Side-chain substitutions in a minibinder directed at a DUF1491 protein

The target was a DUF1491 domain-containing protein from Alphaproteobacteria. Its binding site was a helical surface of hydrophobic and charged residues, bordered by a strand and several loops.

Target sequence: MRVTSDFWVSAFIRRVGLEGGFATLRRRGNAEAGAIAVTVSRAADRLVALYLQAPQSAFDDGRPTDRLFVPAWPEVFVEEMRVAEKLERETRFDPDLWIVDVDDRDGRAFVDLART

Starting sequence of the 69-residue helical binder: SDFIEKIEEFKKKYGSEFFHKLLLDLADPNLTDEELMKKFGVTKEEFEVMKEFVKDFEEYEEELRKRRQ

Computed backbone of the complex, before any changes:
Amino acid sequence: MRVTSDFWVSAFIRRVGLEGGFATLRRRGNAEAGAIAVTVSRAADRLVALYLQAPQSAFDDGRPTDRLFVPAWPEVFVEEMRVAEKLERETRFDPDLWIVDVDDRDGRAFVDLART
Amino acid sequence: SDFIEKIEEFKKKYGSEFFHKLLLDLADPNLTDEELMKKFGVTKEEFEVMKEFVKDFEEYEEELRKRRQ
Repeated sequence: MRVTSDFWVSAFIRRVGLEGGFATLRRRGNAEAGAIAVTVSRAADRLVALYLQAPQSAFDDGRPTDRLFVPAWPEVFVEEMRVAEKLERETRFDPDLWIVDVDDRDGRAFVDLART
Repeated sequence: SDFIEKIEEFKKKYGSEFFHKLLLDLADPNLTDEELMKKFGVTKEEFEVMKEFVKDFEEYEEELRKRRQ
């Protein structure tokens, strides 16, 4: 069963905290179905990963996850300014977008990734 | 239902940061319900709504874990 974006974000923030990361809500989107963007910052450097929600139709074989994500770039971790510019553009064109920021020592994604 | 509305009222009253902090602290085995209600300053009714919401998260996450295996 698919949950609302609001529920998903709350569950995600809680789970990240339980697993030793730190997640904060930067931007509230559409409660029912807004797309979700997740950033991950790590302790080792100033690079940031950006994960964007994949369309529901990207689910493989009825995989049991609610939402899948893809990294915005093949490198995954890029300079912070590049992430900031991408997110500025995304929010300009999608007012329903959620943004959740994660700080994690090891840079874990915490999201389920779509197959490349 | 009226349950989702109560959660939205809670978030409006206390804010998202407070809401998420209480959700996380509800998982701490060293904090009793009484200690949590006092720490956060919530009513018993508000606290019970939050405990029920935590069950929804736990069921959702447990379901996902079973499917990932």

All structures and binding effects came from computation rather than measurement. Each design was compared with the parent sequence, meaning the best one up to that point.

The first design changed Y to K at position 60, in binder helix 4, where the tyrosine lay against target V3, F7 and A11. In silico, affinity declined sharply relative to the parent sequence. The variant could not be placed reliably on the target, probably because a charged chain was a poor cover for this nonpolar patch.

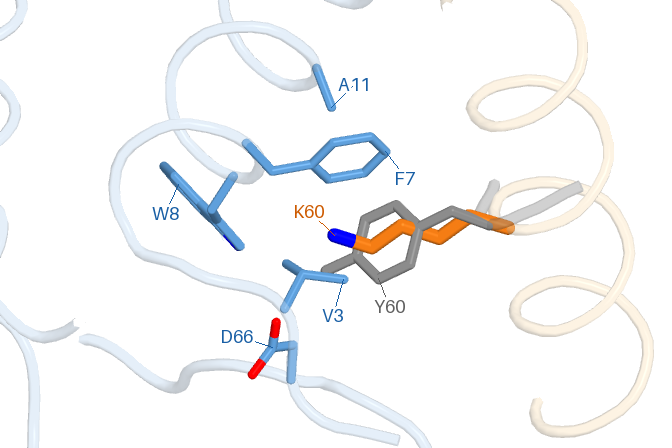
Y to K at position 60, overlaid on the parent pose, with the old side chain gray, the new one orange, and target V3, F7, W8, A11 and D66 blue. Dashes in these pictures mark polar contacts in a single prediction; the text follows the consensus of the predictions, so the two can differ.

The substitution F to Y at position 57 altered a helix 4 ring that contacted target F7, S10, A11 and R14. Predicted affinity was lowered. Tyrosine kept all these partners, and binder L23 gained contact with target R14, so the cost may have come from burying the added hydroxyl.

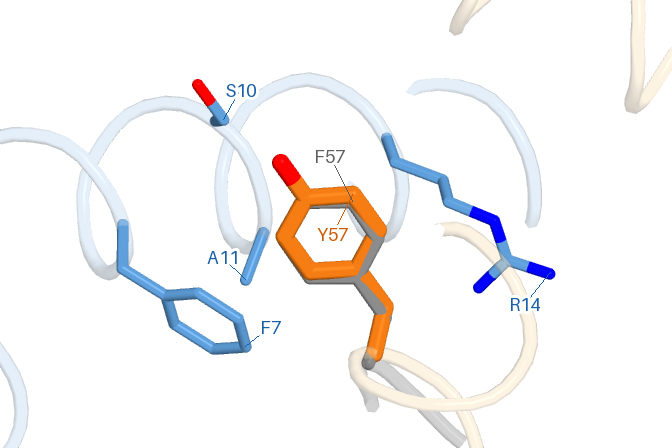
F to Y at position 57, with target F7, S10, A11 and R14.

In helix 2, F to I at position 19 replaced a residue that only grazed target S10. The result was a large decline in modelled binding, with no dependable complex. So marginal a contact did not explain the loss, though the ring may have supported the binder's own fold.

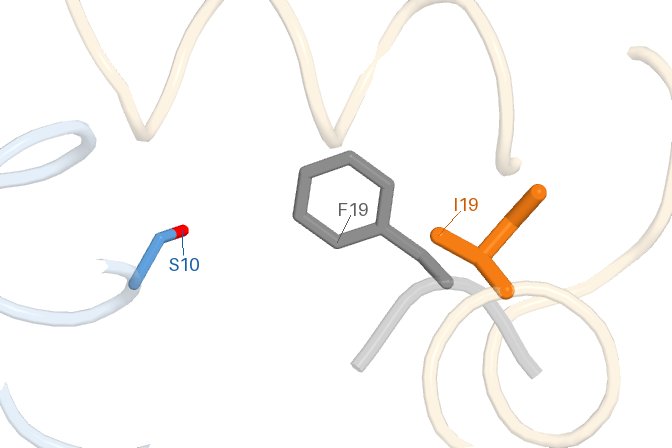
F to I at position 19, overlaid on the parent pose near target S10.

The substitution R to H at position 67 affected a helix 4 residue that brushed target M1. It was classed as roughly neutral for predicted affinity. Histidine rested against target P64, apparently to little benefit, and was not retained.

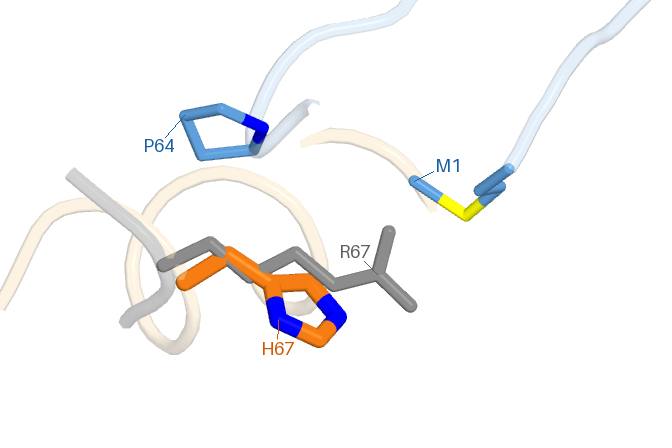
R to H at position 67, with target M1 and P64.

Changing Y to G at position 60 removed the side chain that met target V3, F7 and A11. The complex was predicted to form far less readily, and no reliable arrangement emerged. Together with the lysine result, this suggested a need for the ring's packing, although glycine may also have loosened the helix.

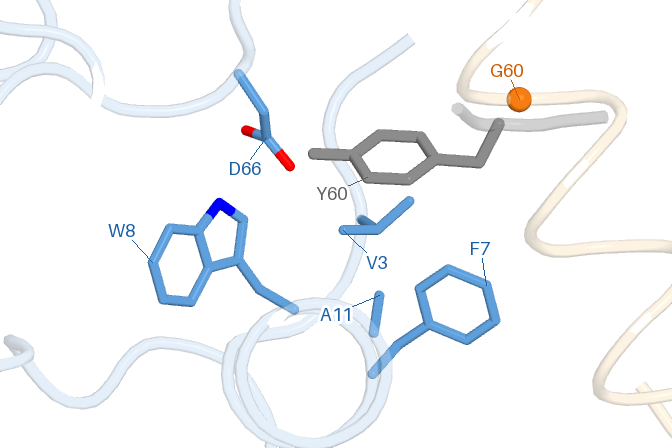
Y to G at position 60, overlaid on the parent pose near target V3, F7 and A11.

Another helix 4 design changed E to R at position 61, where glutamate lay against target R15. Computed affinity fell far below that of the parent sequence. The binding geometry was uncertain, but repulsion from target R14 and R15 was a plausible cause.

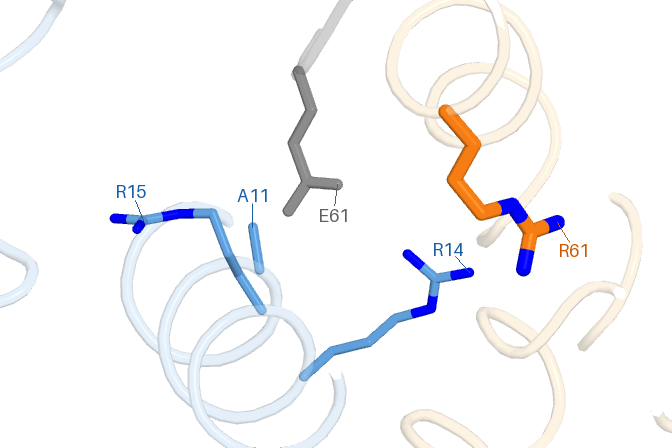
E to R at position 61, overlaid on the parent pose near target A11, R14 and R15.

The substitution L to K at position 23 replaced a helix 2 leucine in light contact with target R14. Expected affinity was greatly lowered, and the binder had no well-defined placement. Lysine would have brought a positive charge near that arginine and may also have disturbed local hydrophobic packing.

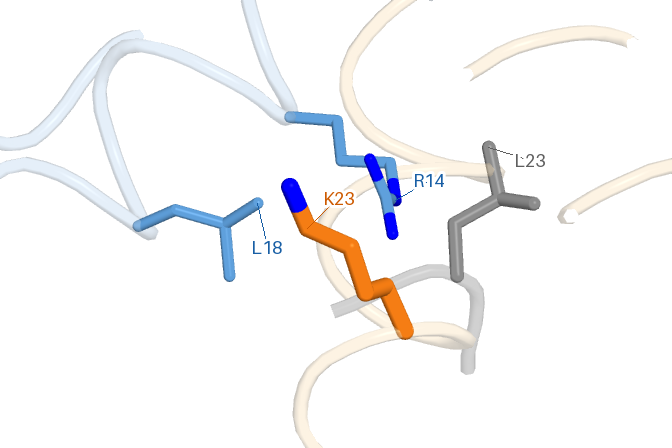
L to K at position 23, overlaid on the parent pose near target R14 and L18.

Also in helix 2, H to T at position 20 replaced a histidine that hydrogen-bonded to target S10 and packed against S10 and I13. A steep decline in predicted binding followed, without a trustworthy complex. Threonine was probably too short to fill the same space, and its branching is less favorable in a helix.

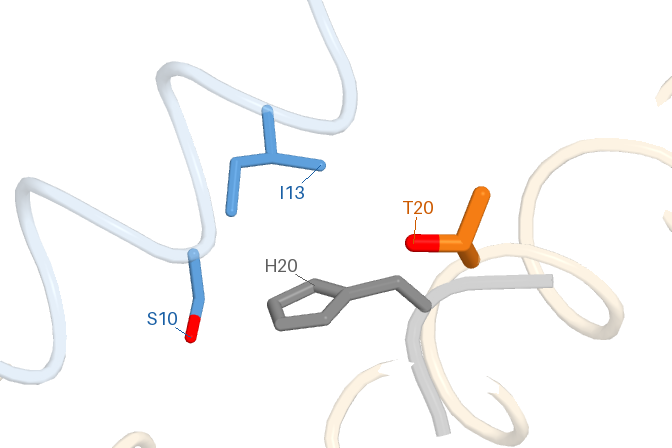
H to T at position 20, overlaid on the parent pose near target S10 and I13.

The substitution S to Y at position 16 altered a helix 2 serine that scarcely reached target L25. The complex was predicted to form far more readily. Tyrosine hydrogen-bonded to target D6 and packed against D6, L25, R28 and W98. Elsewhere, binder H20 gained contact with target L25, binder Y60 and E63 met target M1, and binder K11 no longer sat near the like charge of target R28. The ring probably filled space that serine had left empty. This design became the parent sequence.

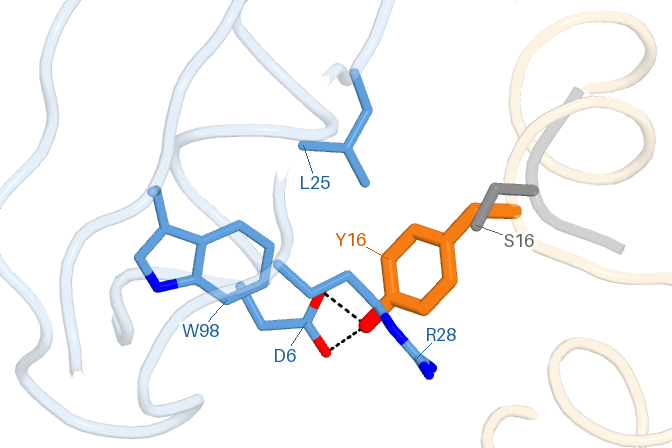
S to Y at position 16, with target D6, L25, R28 and W98.

On this background, L to Y at position 23 replaced a leucine at the fringe of target S10 and R14. In silico, affinity dropped sharply, and no placement was reliable. The sparse contacts offered little explanation, but the losses with both lysine and tyrosine suggested a space suited to a medium-sized nonpolar residue.

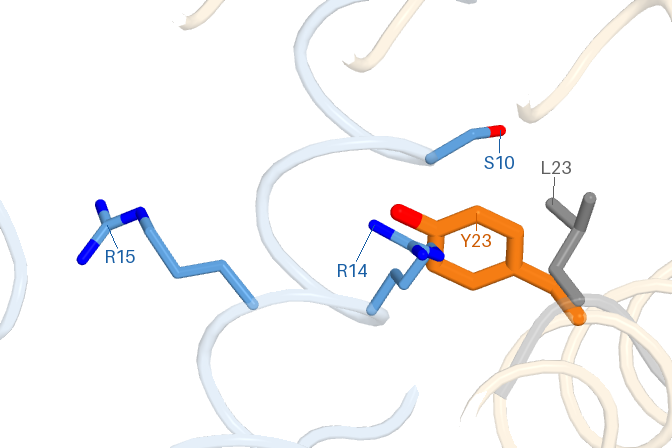
L to Y at position 23, overlaid on the parent pose near target S10, R14 and R15.

The substitution E to Q at position 63 neutralized a helix 4 residue resting on target M1. Predicted affinity was essentially unchanged. Glutamine kept the contact, which apparently did not depend on charge, and the parent sequence retained E63.

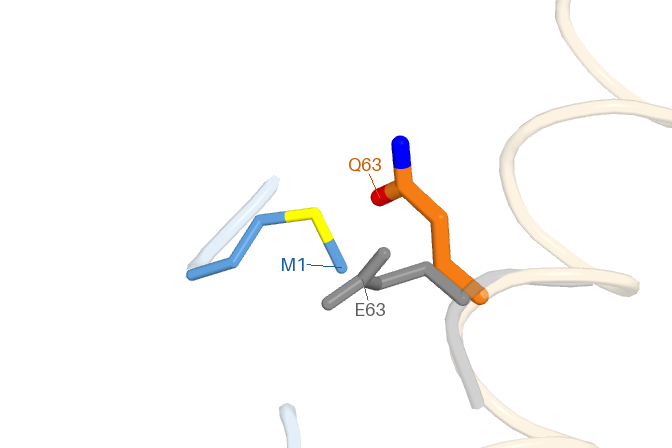
E to Q at position 63, with target M1.

Changing V to Q at position 54, in helix 4, replaced a valine that just reached target R14. This produced a decline in modelled binding. Glutamine remained peripheral, but binder E58 lost its salt bridge to target R14 and binder Y16 its packing against target D6, while binder A27 gained contact with target L18. The longer, polar side chain may have shifted how the helices sat.

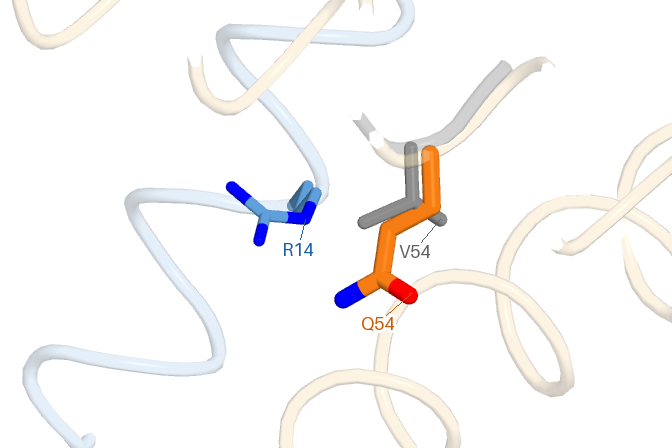
V to Q at position 54, with target R14.

The substitution F to I at position 57 replaced the ring lying against target F7, S10, A11 and R14. It was classed as affinity-enhancing in the prediction. Isoleucine kept all but S10, which binder F53 now contacted. Binder E8 formed a salt bridge with target R28, binder Y16 left target D6 and hydrogen-bonded to R28, and binder H20 lost its hydrogen bond to target S10. A smaller, wholly nonpolar residue may have let the surfaces settle together more favorably. I57 joined Y16 in the parent sequence.

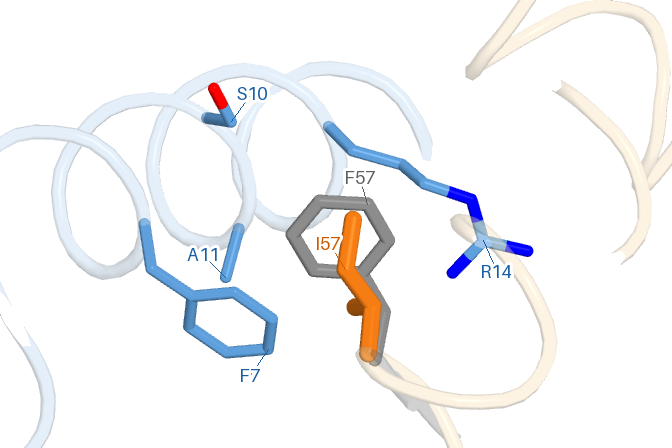
F to I at position 57, with target F7, S10, A11 and R14.

In helix 1, E to Q at position 8 altered a glutamate that paired with target R28 but lay near the like charge of target D6. The complex was predicted to form about as readily as before. Glutamine hydrogen-bonded to D6, and this, with the relief of repulsion, probably offset the lost salt bridge. The substitution was not carried forward.

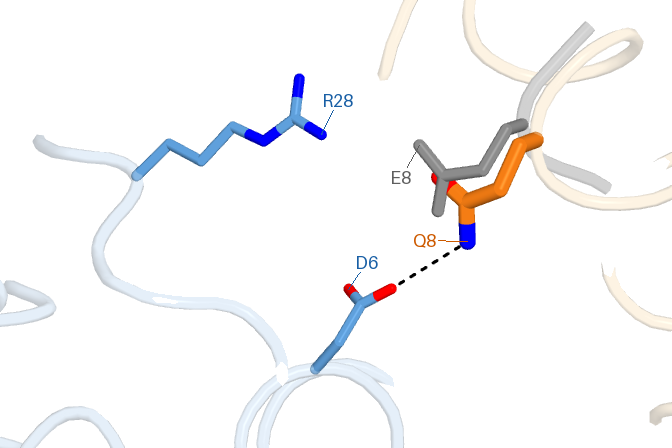
E to Q at position 8, with target D6 and R28.

The substitution E to K at position 61 reversed the charge of a residue that now only skimmed target A11, R14 and R15. Computed affinity declined greatly, with no credible bound arrangement. As with arginine, a positive charge facing the two target arginines was the likely cause.

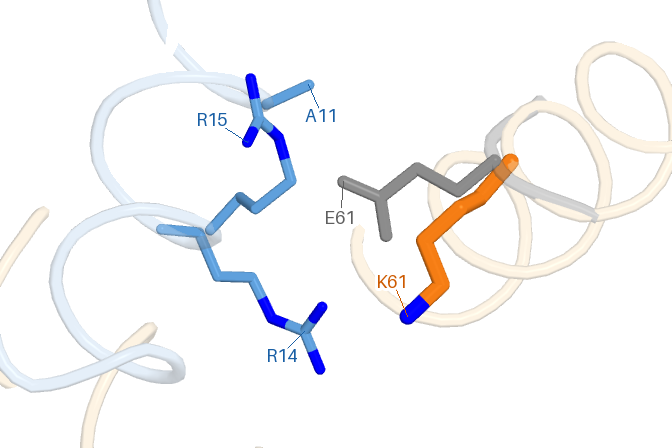
E to K at position 61, overlaid on the parent pose near target A11, R14 and R15.

Changing I to R at position 57 replaced the isoleucine seated against target F7, A11 and R14. Predicted affinity was much lower, and the complex could not be modelled with confidence. Arginine would presumably have forced a bulky, charged group into a nonpolar contact beside target R14.

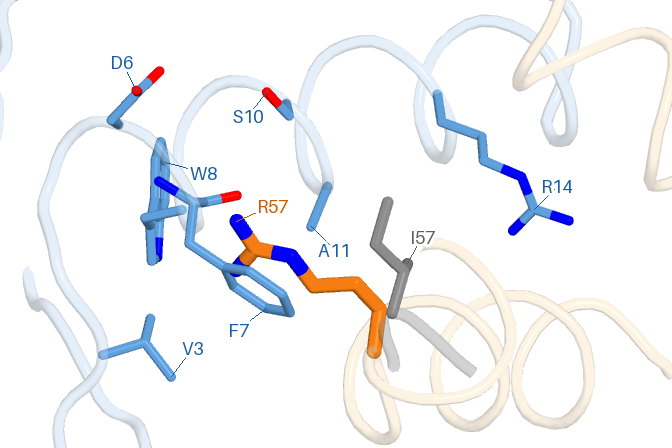
I to R at position 57, overlaid on the parent pose near target F7, S10, A11 and R14.

The best design overall combined S to Y at position 16 with F to I at position 57. Its interface was modelled with confidence, and its predicted binding was far better than that of the starting sequence.

Final sequence: SDFIEKIEEFKKKYGYEFFHKLLLDLADPNLTDEELMKKFGVTKEEFEVMKEFVKDIEEYEEELRKRRQ

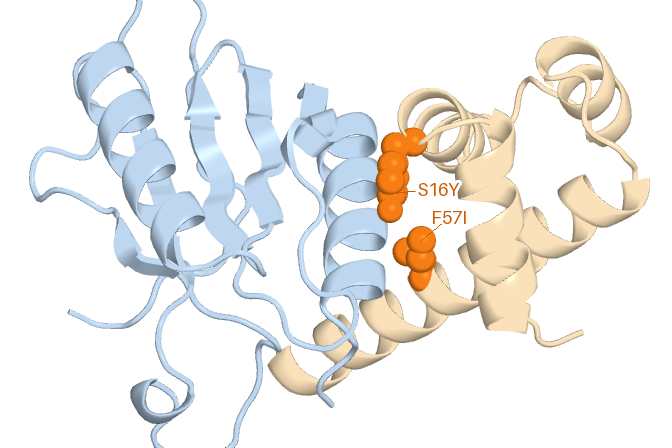
The final complex, with the target pale blue, the binder pale orange, and the substituted side chains Y16 and I57 as orange spheres.

Overall, the predictions favored an interface carried by binder helices 2 and 4. Helix 2 did best with tyrosine at position 16 against target L25 and R28, histidine at 20 against target I13, and hydrophobic F19 and L23 left in place. Helix 4 did best with a compact nonpolar residue at 57 against target F7, A11 and R14, an aromatic ring at 60 over target V3 and F7, valine at 54 and an acid at 61. Binder L24, F53 and D56 added packing, and binder K11, E58 and R68 formed salt bridges with target D6, R14 and D112, respectively, although none of these positions was varied.

Binder positions 8, 63 and 67 tolerated the substitutions tried. The predictions disfavored positive charge at 23, 57 and 61, near the target's arginines, as well as loss of the rings at 19, 20 and 60, tyrosine at 23 or 57, and glutamine at 54.